# Designing a nanobody against a Corynebacterium cupredoxin-like protein

The target was an EfeO-type cupredoxin-like domain-containing protein from Corynebacterium, and the sequence used may represent just one domain.

Target sequence: MDKQIQNFTWALFGLAMAAVLTIAAQHVAPQLLMAEQQPAQVHQAQAGNTVQVRIEGLRFVPDVIEAAPGQQLDIELHNTGDMTHDLVLGSKRTALLHPGQRDHISVTVDRSMQGWCSLPGHRQQGMVLDIRMR

The binder was a 115-residue nanobody, numbered here sequentially along the chain and not by an antibody scheme.

Starting nanobody: QVQLQESGGGLVQAGGSLRLSCAVSGISSPVNEVYWYRQAPGKQRELVAIISRSGSAFYADSAKGRFTISRDNTKNTVYLQMDNLKPEDTAVYYCNAVYKRDFYWGQGTQVTVSS

The site consisted mostly of target loops, carrying L58, D82 to T84, L96 to P99 and L119 to G121, with Q101 on a strand and H122 and Q125 in helical structure. All structures and binding outcomes here came from prediction, and none was measured experimentally.

At the start, the nanobody's CDR1 met target M83, T84 and H122, while CDR2 covered target L58, D82, M83 and Q125. CDR3 reached target H98 and L119, and framework residues touched target P120 and Q125. Each trial applied one or two swaps to the current lead, the best design up to that point.

## Trial 1: S52K/F103N

S52K/F103N was predicted to weaken binding greatly. In CDR2, S52 had hydrogen-bonded to target D82, and in CDR3, F103 had rested against target L119. The variant could not be placed reliably on the target. Lysine might have been too long for the serine's space despite its complementary charge, or asparagine too polar for a leucine neighbour.

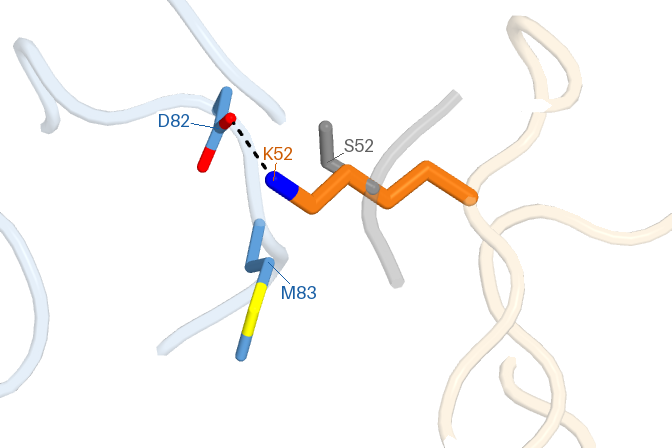
The S52K swap beside target D82 and M83, with the old side chain gray, the new one orange and target residues blue. Only one of the repeated predictions is pictured each time, with dashes for its possible hydrogen bonds; the discussion ignores those that don't recur across predictions.

## Trial 2: E33F/Y35R

With E33F/Y35R, both in CDR1, the nanobody was predicted to bind far more weakly. E33 had lain against target M83 and T84, hydrogen-bonding to the threonine's side chain and backbone. Y35 had pressed on target H122 and hydrogen-bonded to it. No dependable pose emerged. Phenylalanine cannot make glutamate's hydrogen bonds and arginine lacks tyrosine's ring, so either swap could have been responsible.

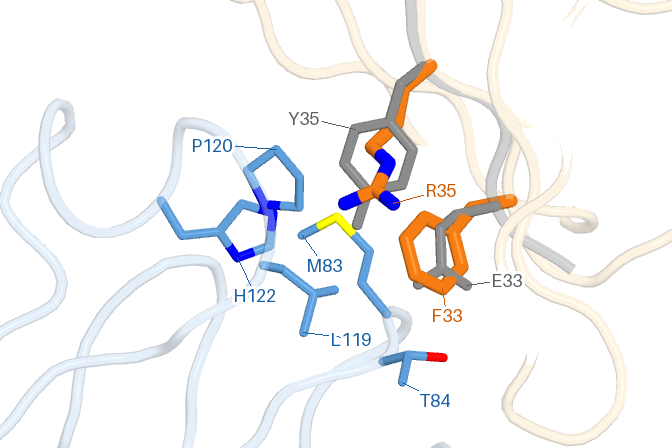
E33F/Y35R laid onto the earlier design's pose, with target M83, T84, L119, P120 and H122.

## Trial 3: Y35I/R101I

Y35I/R101I was predicted to weaken binding. In CDR1, I35 lost the tyrosine's hold on target H122 and only grazed target P120. In CDR3, I101 gave up the arginine's packing against target H98 and just brushed target L96. New contacts, from binder L47 to target G121 and binder V98 to target T84, evidently did not compensate. Isoleucine probably lacked the reach or polarity needed at one or both positions.

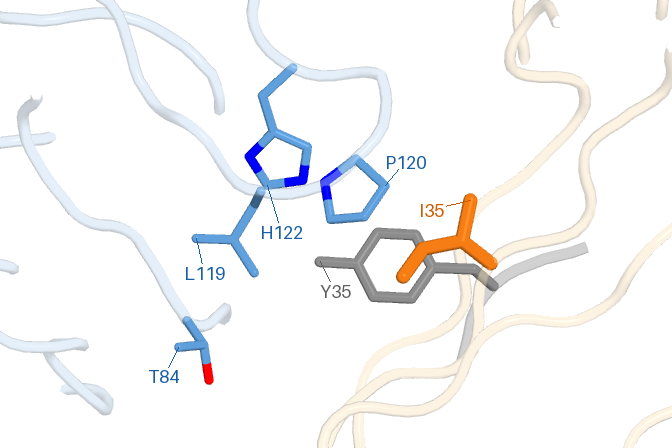
Y35I with target T84, L119, P120 and H122.

## Trial 4: F58M/F103Y

A large loss of binding was predicted for F58M/F103Y. The binder's F58, in CDR2, had packed against target L58 and Q125, while F103 had met target L119. The variant's placement was too uncertain to read new contacts. Methionine removed a flat, rigid ring and tyrosine added a hydroxyl near a nonpolar patch, but their effects could not be separated.

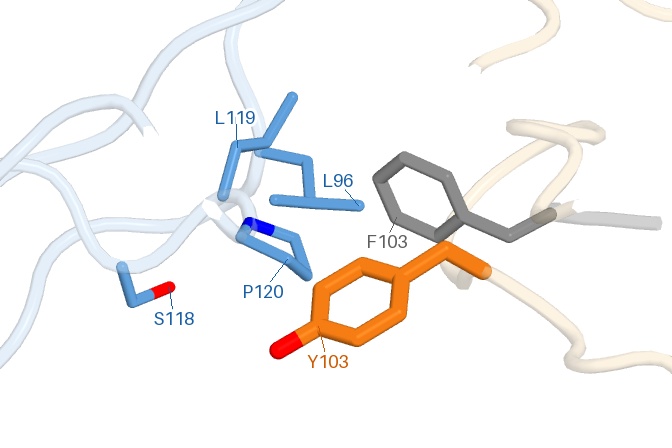
F103Y with target L96, S118, L119 and P120.

## Trial 5: F58E/F103M

F58E/F103M was predicted to bind much more weakly than the current lead. The same two phenylalanines were replaced, and again no trustworthy pose resulted. Methionine kept position 103 hydrophobic, whereas glutamate put a charge where a ring had covered target L58. Burying that charge would plausibly be costly, though neither swap was tested alone.

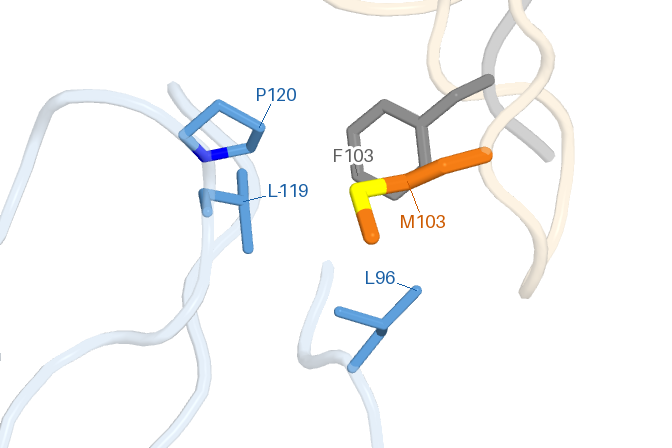
F103M with target L96, L119 and P120.

## Trial 6: E33D/S54R

E33D/S54R was predicted to strengthen binding, and it became the current lead. In CDR1, the shorter D33 kept the packing on target M83 and the hydrogen bond to the backbone of target T84, but lost the other contacts with that threonine. In CDR2, R54 lay against target D82, to which the serine had hydrogen-bonded. Binder S56 also gained contact with D82, and the backbone of binder K100 bonded to target H98.

A positive charge beside the aspartate may have helped, as may a closer fit at position 33. The gain belonged to the pair.

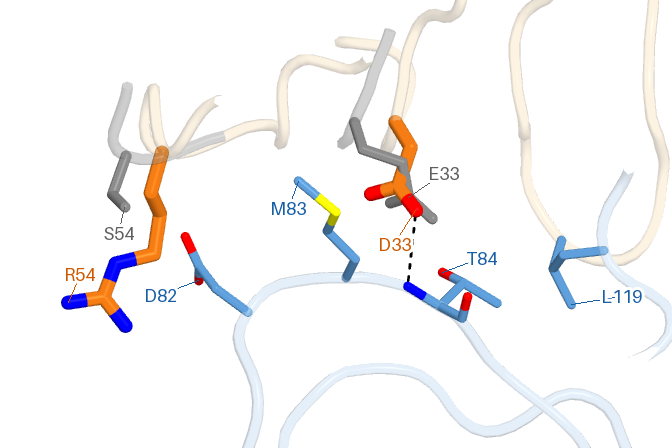
E33D/S54R with target D82, M83, T84 and L119.

## Trial 7: I50Y/V98Y

The swaps I50Y/V98Y were predicted to weaken binding severely. In the current lead, I50 of CDR2 nestled among target L58, M83 and H122, and V98 of CDR3 touched target T84. With tyrosines at both positions, the complex had no reliable arrangement. Crowding was a reasonable explanation, since each swap put a large ring in place of a compact branched side chain.

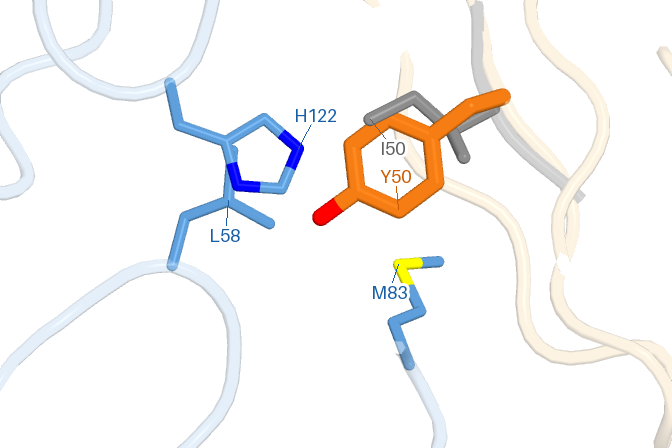
I50Y laid onto the earlier design's pose, with target L58, M83 and H122.

## Trial 8: F103L

The nanobody carrying F103L was predicted to bind more tightly, and this swap was carried forward. In the preceding lead, this CDR3 phenylalanine had touched target L96, L119 and P120. Leucine kept L119 and P120 but let go of L96, so added contact did not explain the gain. A smaller hydrophobic side chain may simply have fitted the leucine and proline surface more comfortably.

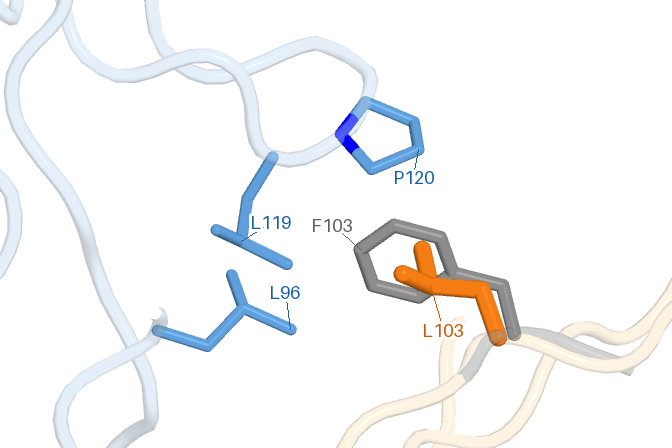
F103L with target L96, L119 and P120.

## Trial 9: F58Y

F58Y was predicted to weaken binding. The CDR2 tyrosine still packed against target L58 and Q125, and it added a hydrogen bond to Q125. Elsewhere, however, binder L47 lost target Q125, binder S52 lost target M83, and binder R54 lost target D82. Accommodating the hydroxyl may have shifted the neighbouring residues, costing more than the new bond was worth.

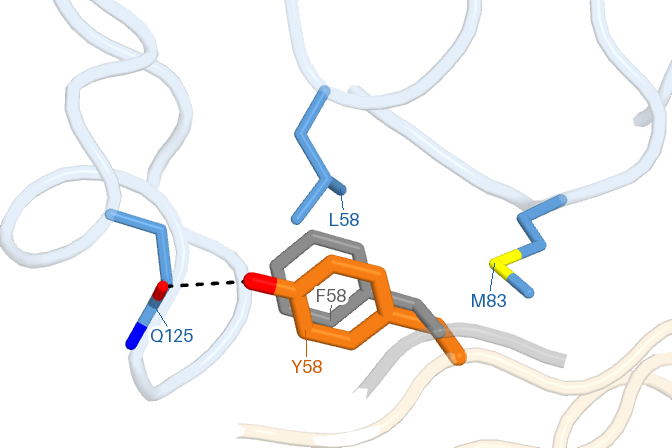
F58Y with target L58, M83 and Q125.

## Trial 10: F58Y/Y99G

Weaker binding was also predicted for F58Y/Y99G. Y58 again kept its packing and hydrogen-bonded to target Q125, while this time binder S56 lost contact with target D82. In CDR3, Y99 had made no consistent contact, and glycine only skimmed target H98. Since F58Y alone was already unfavorable, the result said little about glycine except that it provided no rescue.

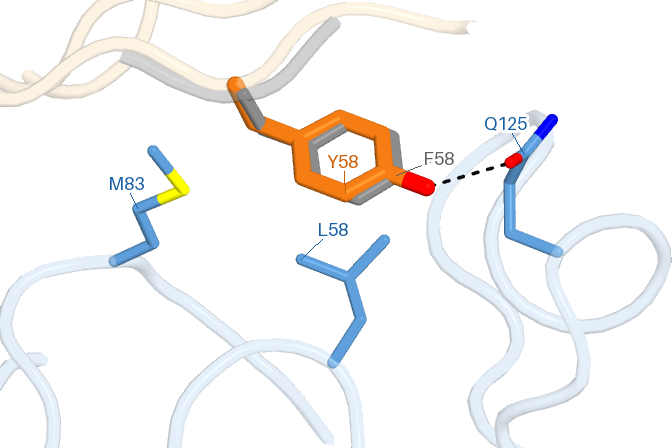
F58Y in the double variant, with target L58, M83 and Q125.

## Trial 11: S52E/L103F

S52E/L103F was predicted to weaken binding sharply. S52 had hydrogen-bonded to target D82 and packed against D82 and M83, while L103 had covered target L119 and P120. The variant had no well-defined pose. Reverting to phenylalanine undid the swap from trial 8, but earlier leads had bound in a defined pose with that residue. This suggested an additional cost from glutamate, which was longer than serine and would repel D82.

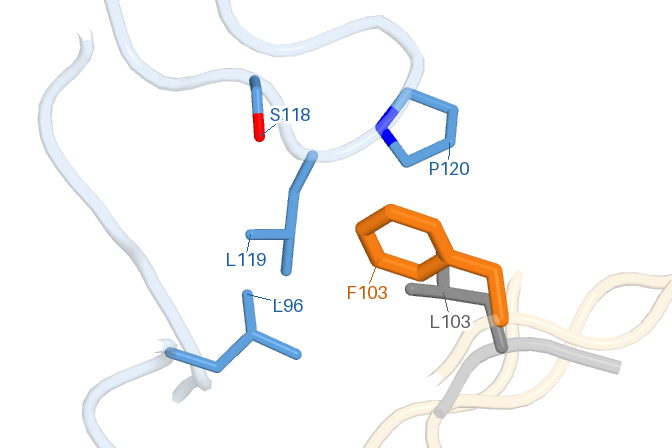
L103F with target L96, S118, L119 and P120.

## Trial 12: P30S

P30S left predicted binding essentially unchanged, and proline was retained. Neither residue made a lasting target contact from this CDR1 position. Serine allows more backbone freedom than proline, but that apparently mattered little here.

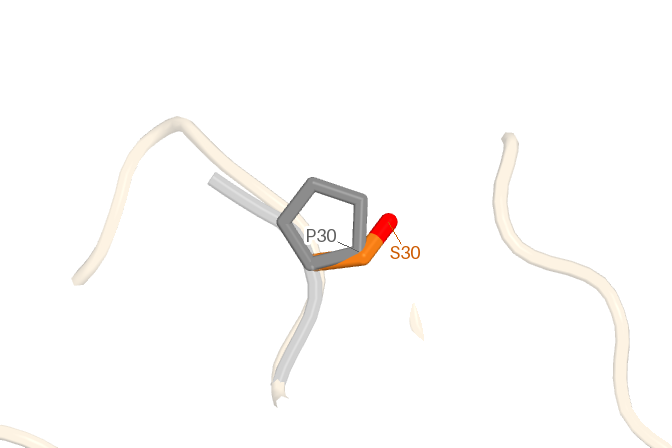
P30S, with no target residue close enough to be drawn.

## Trial 13: I50T

With I50T alone, the nanobody was predicted to bind far more weakly. The CDR2 isoleucine had packed against target L58 and M83, whereas threonine reached only M83. Binder L47, S52 and R54 also lost their packing on target Q125, M83 and D82, respectively, although binder N32 gained contact with target H98. The smaller, more polar threonine probably underfilled a hydrophobic space that supported the surrounding interface.

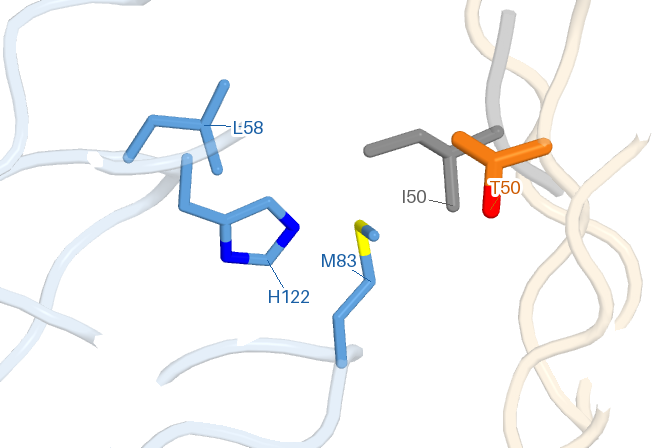
I50T with target L58, M83 and H122.

## Trial 14: N32R/V34M

N32R/V34M, both in CDR1, was predicted to strengthen binding and became the current lead. N32 had only brushed target T84 and H98, whereas the longer arginine lay against H98 and hydrogen-bonded to it. Position 34 had no sustained target contact as either valine or methionine. The arginine offered the visible explanation, but methionine could have helped indirectly by shaping the loop, and no trial separated them.

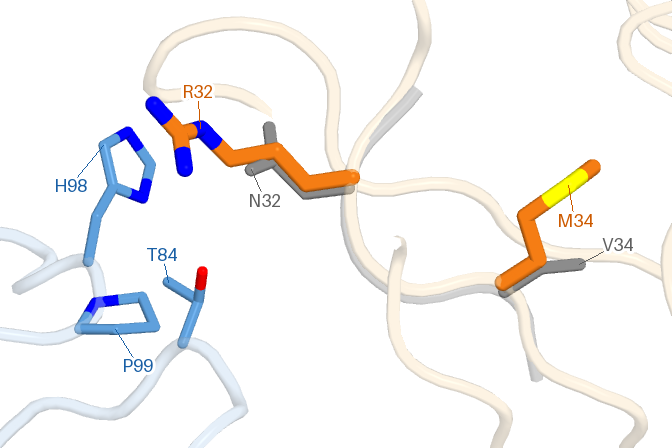
N32R/V34M with target T84, H98 and P99.

## Trial 15: R32Y/K100Y

R32Y/K100Y made no appreciable difference to predicted binding, so the current lead stayed. In CDR1, Y32 kept the packing on target H98 without the arginine's hydrogen bond. In CDR3, Y100 bonded to H98 through its backbone, just as lysine had. This suggested that the arginine's hydrogen bond was dispensable, and it illustrated how a backbone contact can survive a change of side chain.

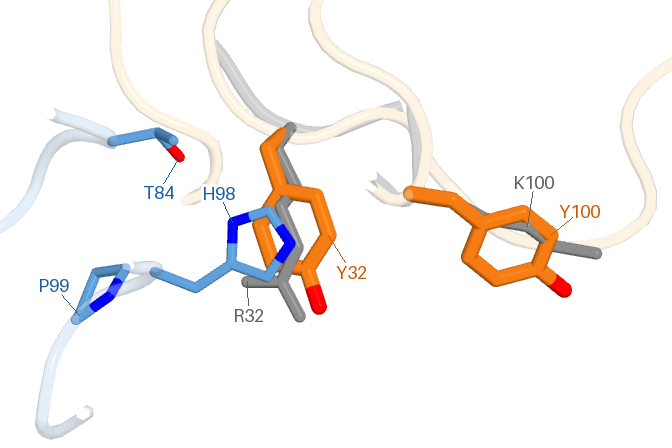
R32Y/K100Y with target T84, H98 and P99.

## Trial 16: R101K/L103I

R101K/L103I, both in CDR3, was predicted to bind about as tightly as the current lead and was not adopted. Binder R101 had hydrogen-bonded to target Q101 and the backbone of target L96, whereas lysine made only glancing contact with L96. I103 kept target L119 but lost target P120. These losses did not explain the level outcome, and the contacts involved may have contributed little.

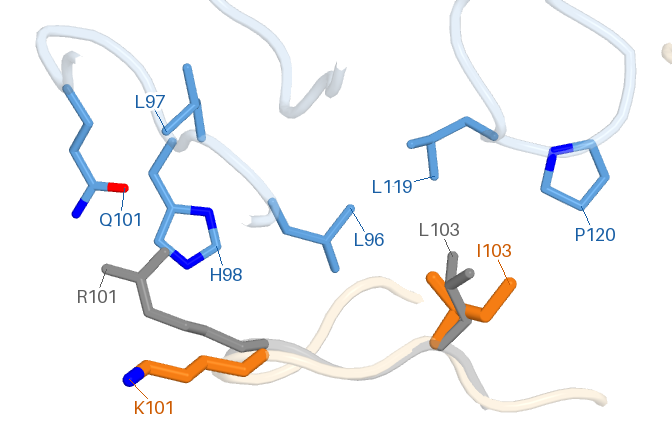
R101K/L103I with target L96, L97, H98, Q101, L119 and P120.

## The overall best design

The best design came from trial 14 and carried N32R/E33D/V34M/S54R/F103L. It was predicted to bind far more tightly than the starting nanobody, with a confidently modelled interface.

Final nanobody: QVQLQESGGGLVQAGGSLRLSCAVSGISSPVRDMYWYRQAPGKQRELVAIISRRGSAFYADSAKGRFTISRDNTKNTVYLQMDNLKPEDTAVYYCNAVYKRDLYWGQGTQVTVSS

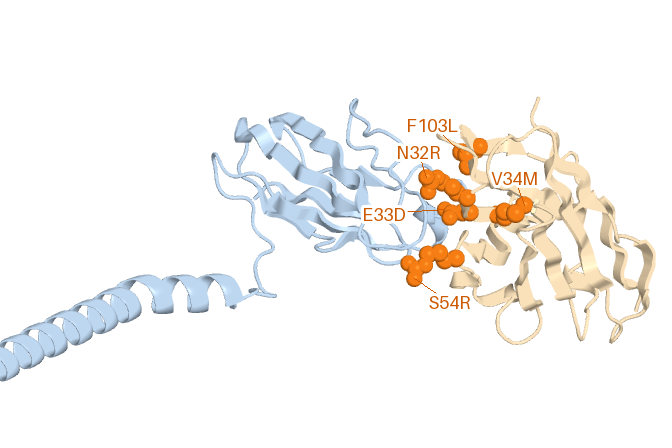
The whole final complex, with the target pale blue, the binder pale orange and the side chains that differ from the start as orange spheres.

## What this target wants from a binder

The predictions favored well-fitted hydrophobic side chains: isoleucine at binder position 50 against target L58, M83 and H122, phenylalanine at 58 against target L58 and Q125, and leucine at 103 against target L119 and P120. These had the clearest support, from single swaps.

Around target D82, they favored small polar serines at binder positions 52 and 56, although 56 was never varied. Arginine at 54 was favored together with aspartate at 33, which bonded to the backbone of target T84. Target H98 suited a long or aromatic side chain at binder position 32, accompanied by methionine at 34, and a backbone hydrogen bond from 100. Binder Y35 held target H122, and both variants replacing it fared worse. The framework's Y37, L47 and W105 completed the interface but were not varied.

The predictions argued against threonine at binder position 50 and tyrosine at 58. Paired swaps also cautioned against long charged residues at 52, bulky rings at 50 and 98, and nonaromatic residues at 35 or 58. Overall, they favored a close fit that preserved neighbouring contacts over the addition of a hydrogen bond that disturbed them.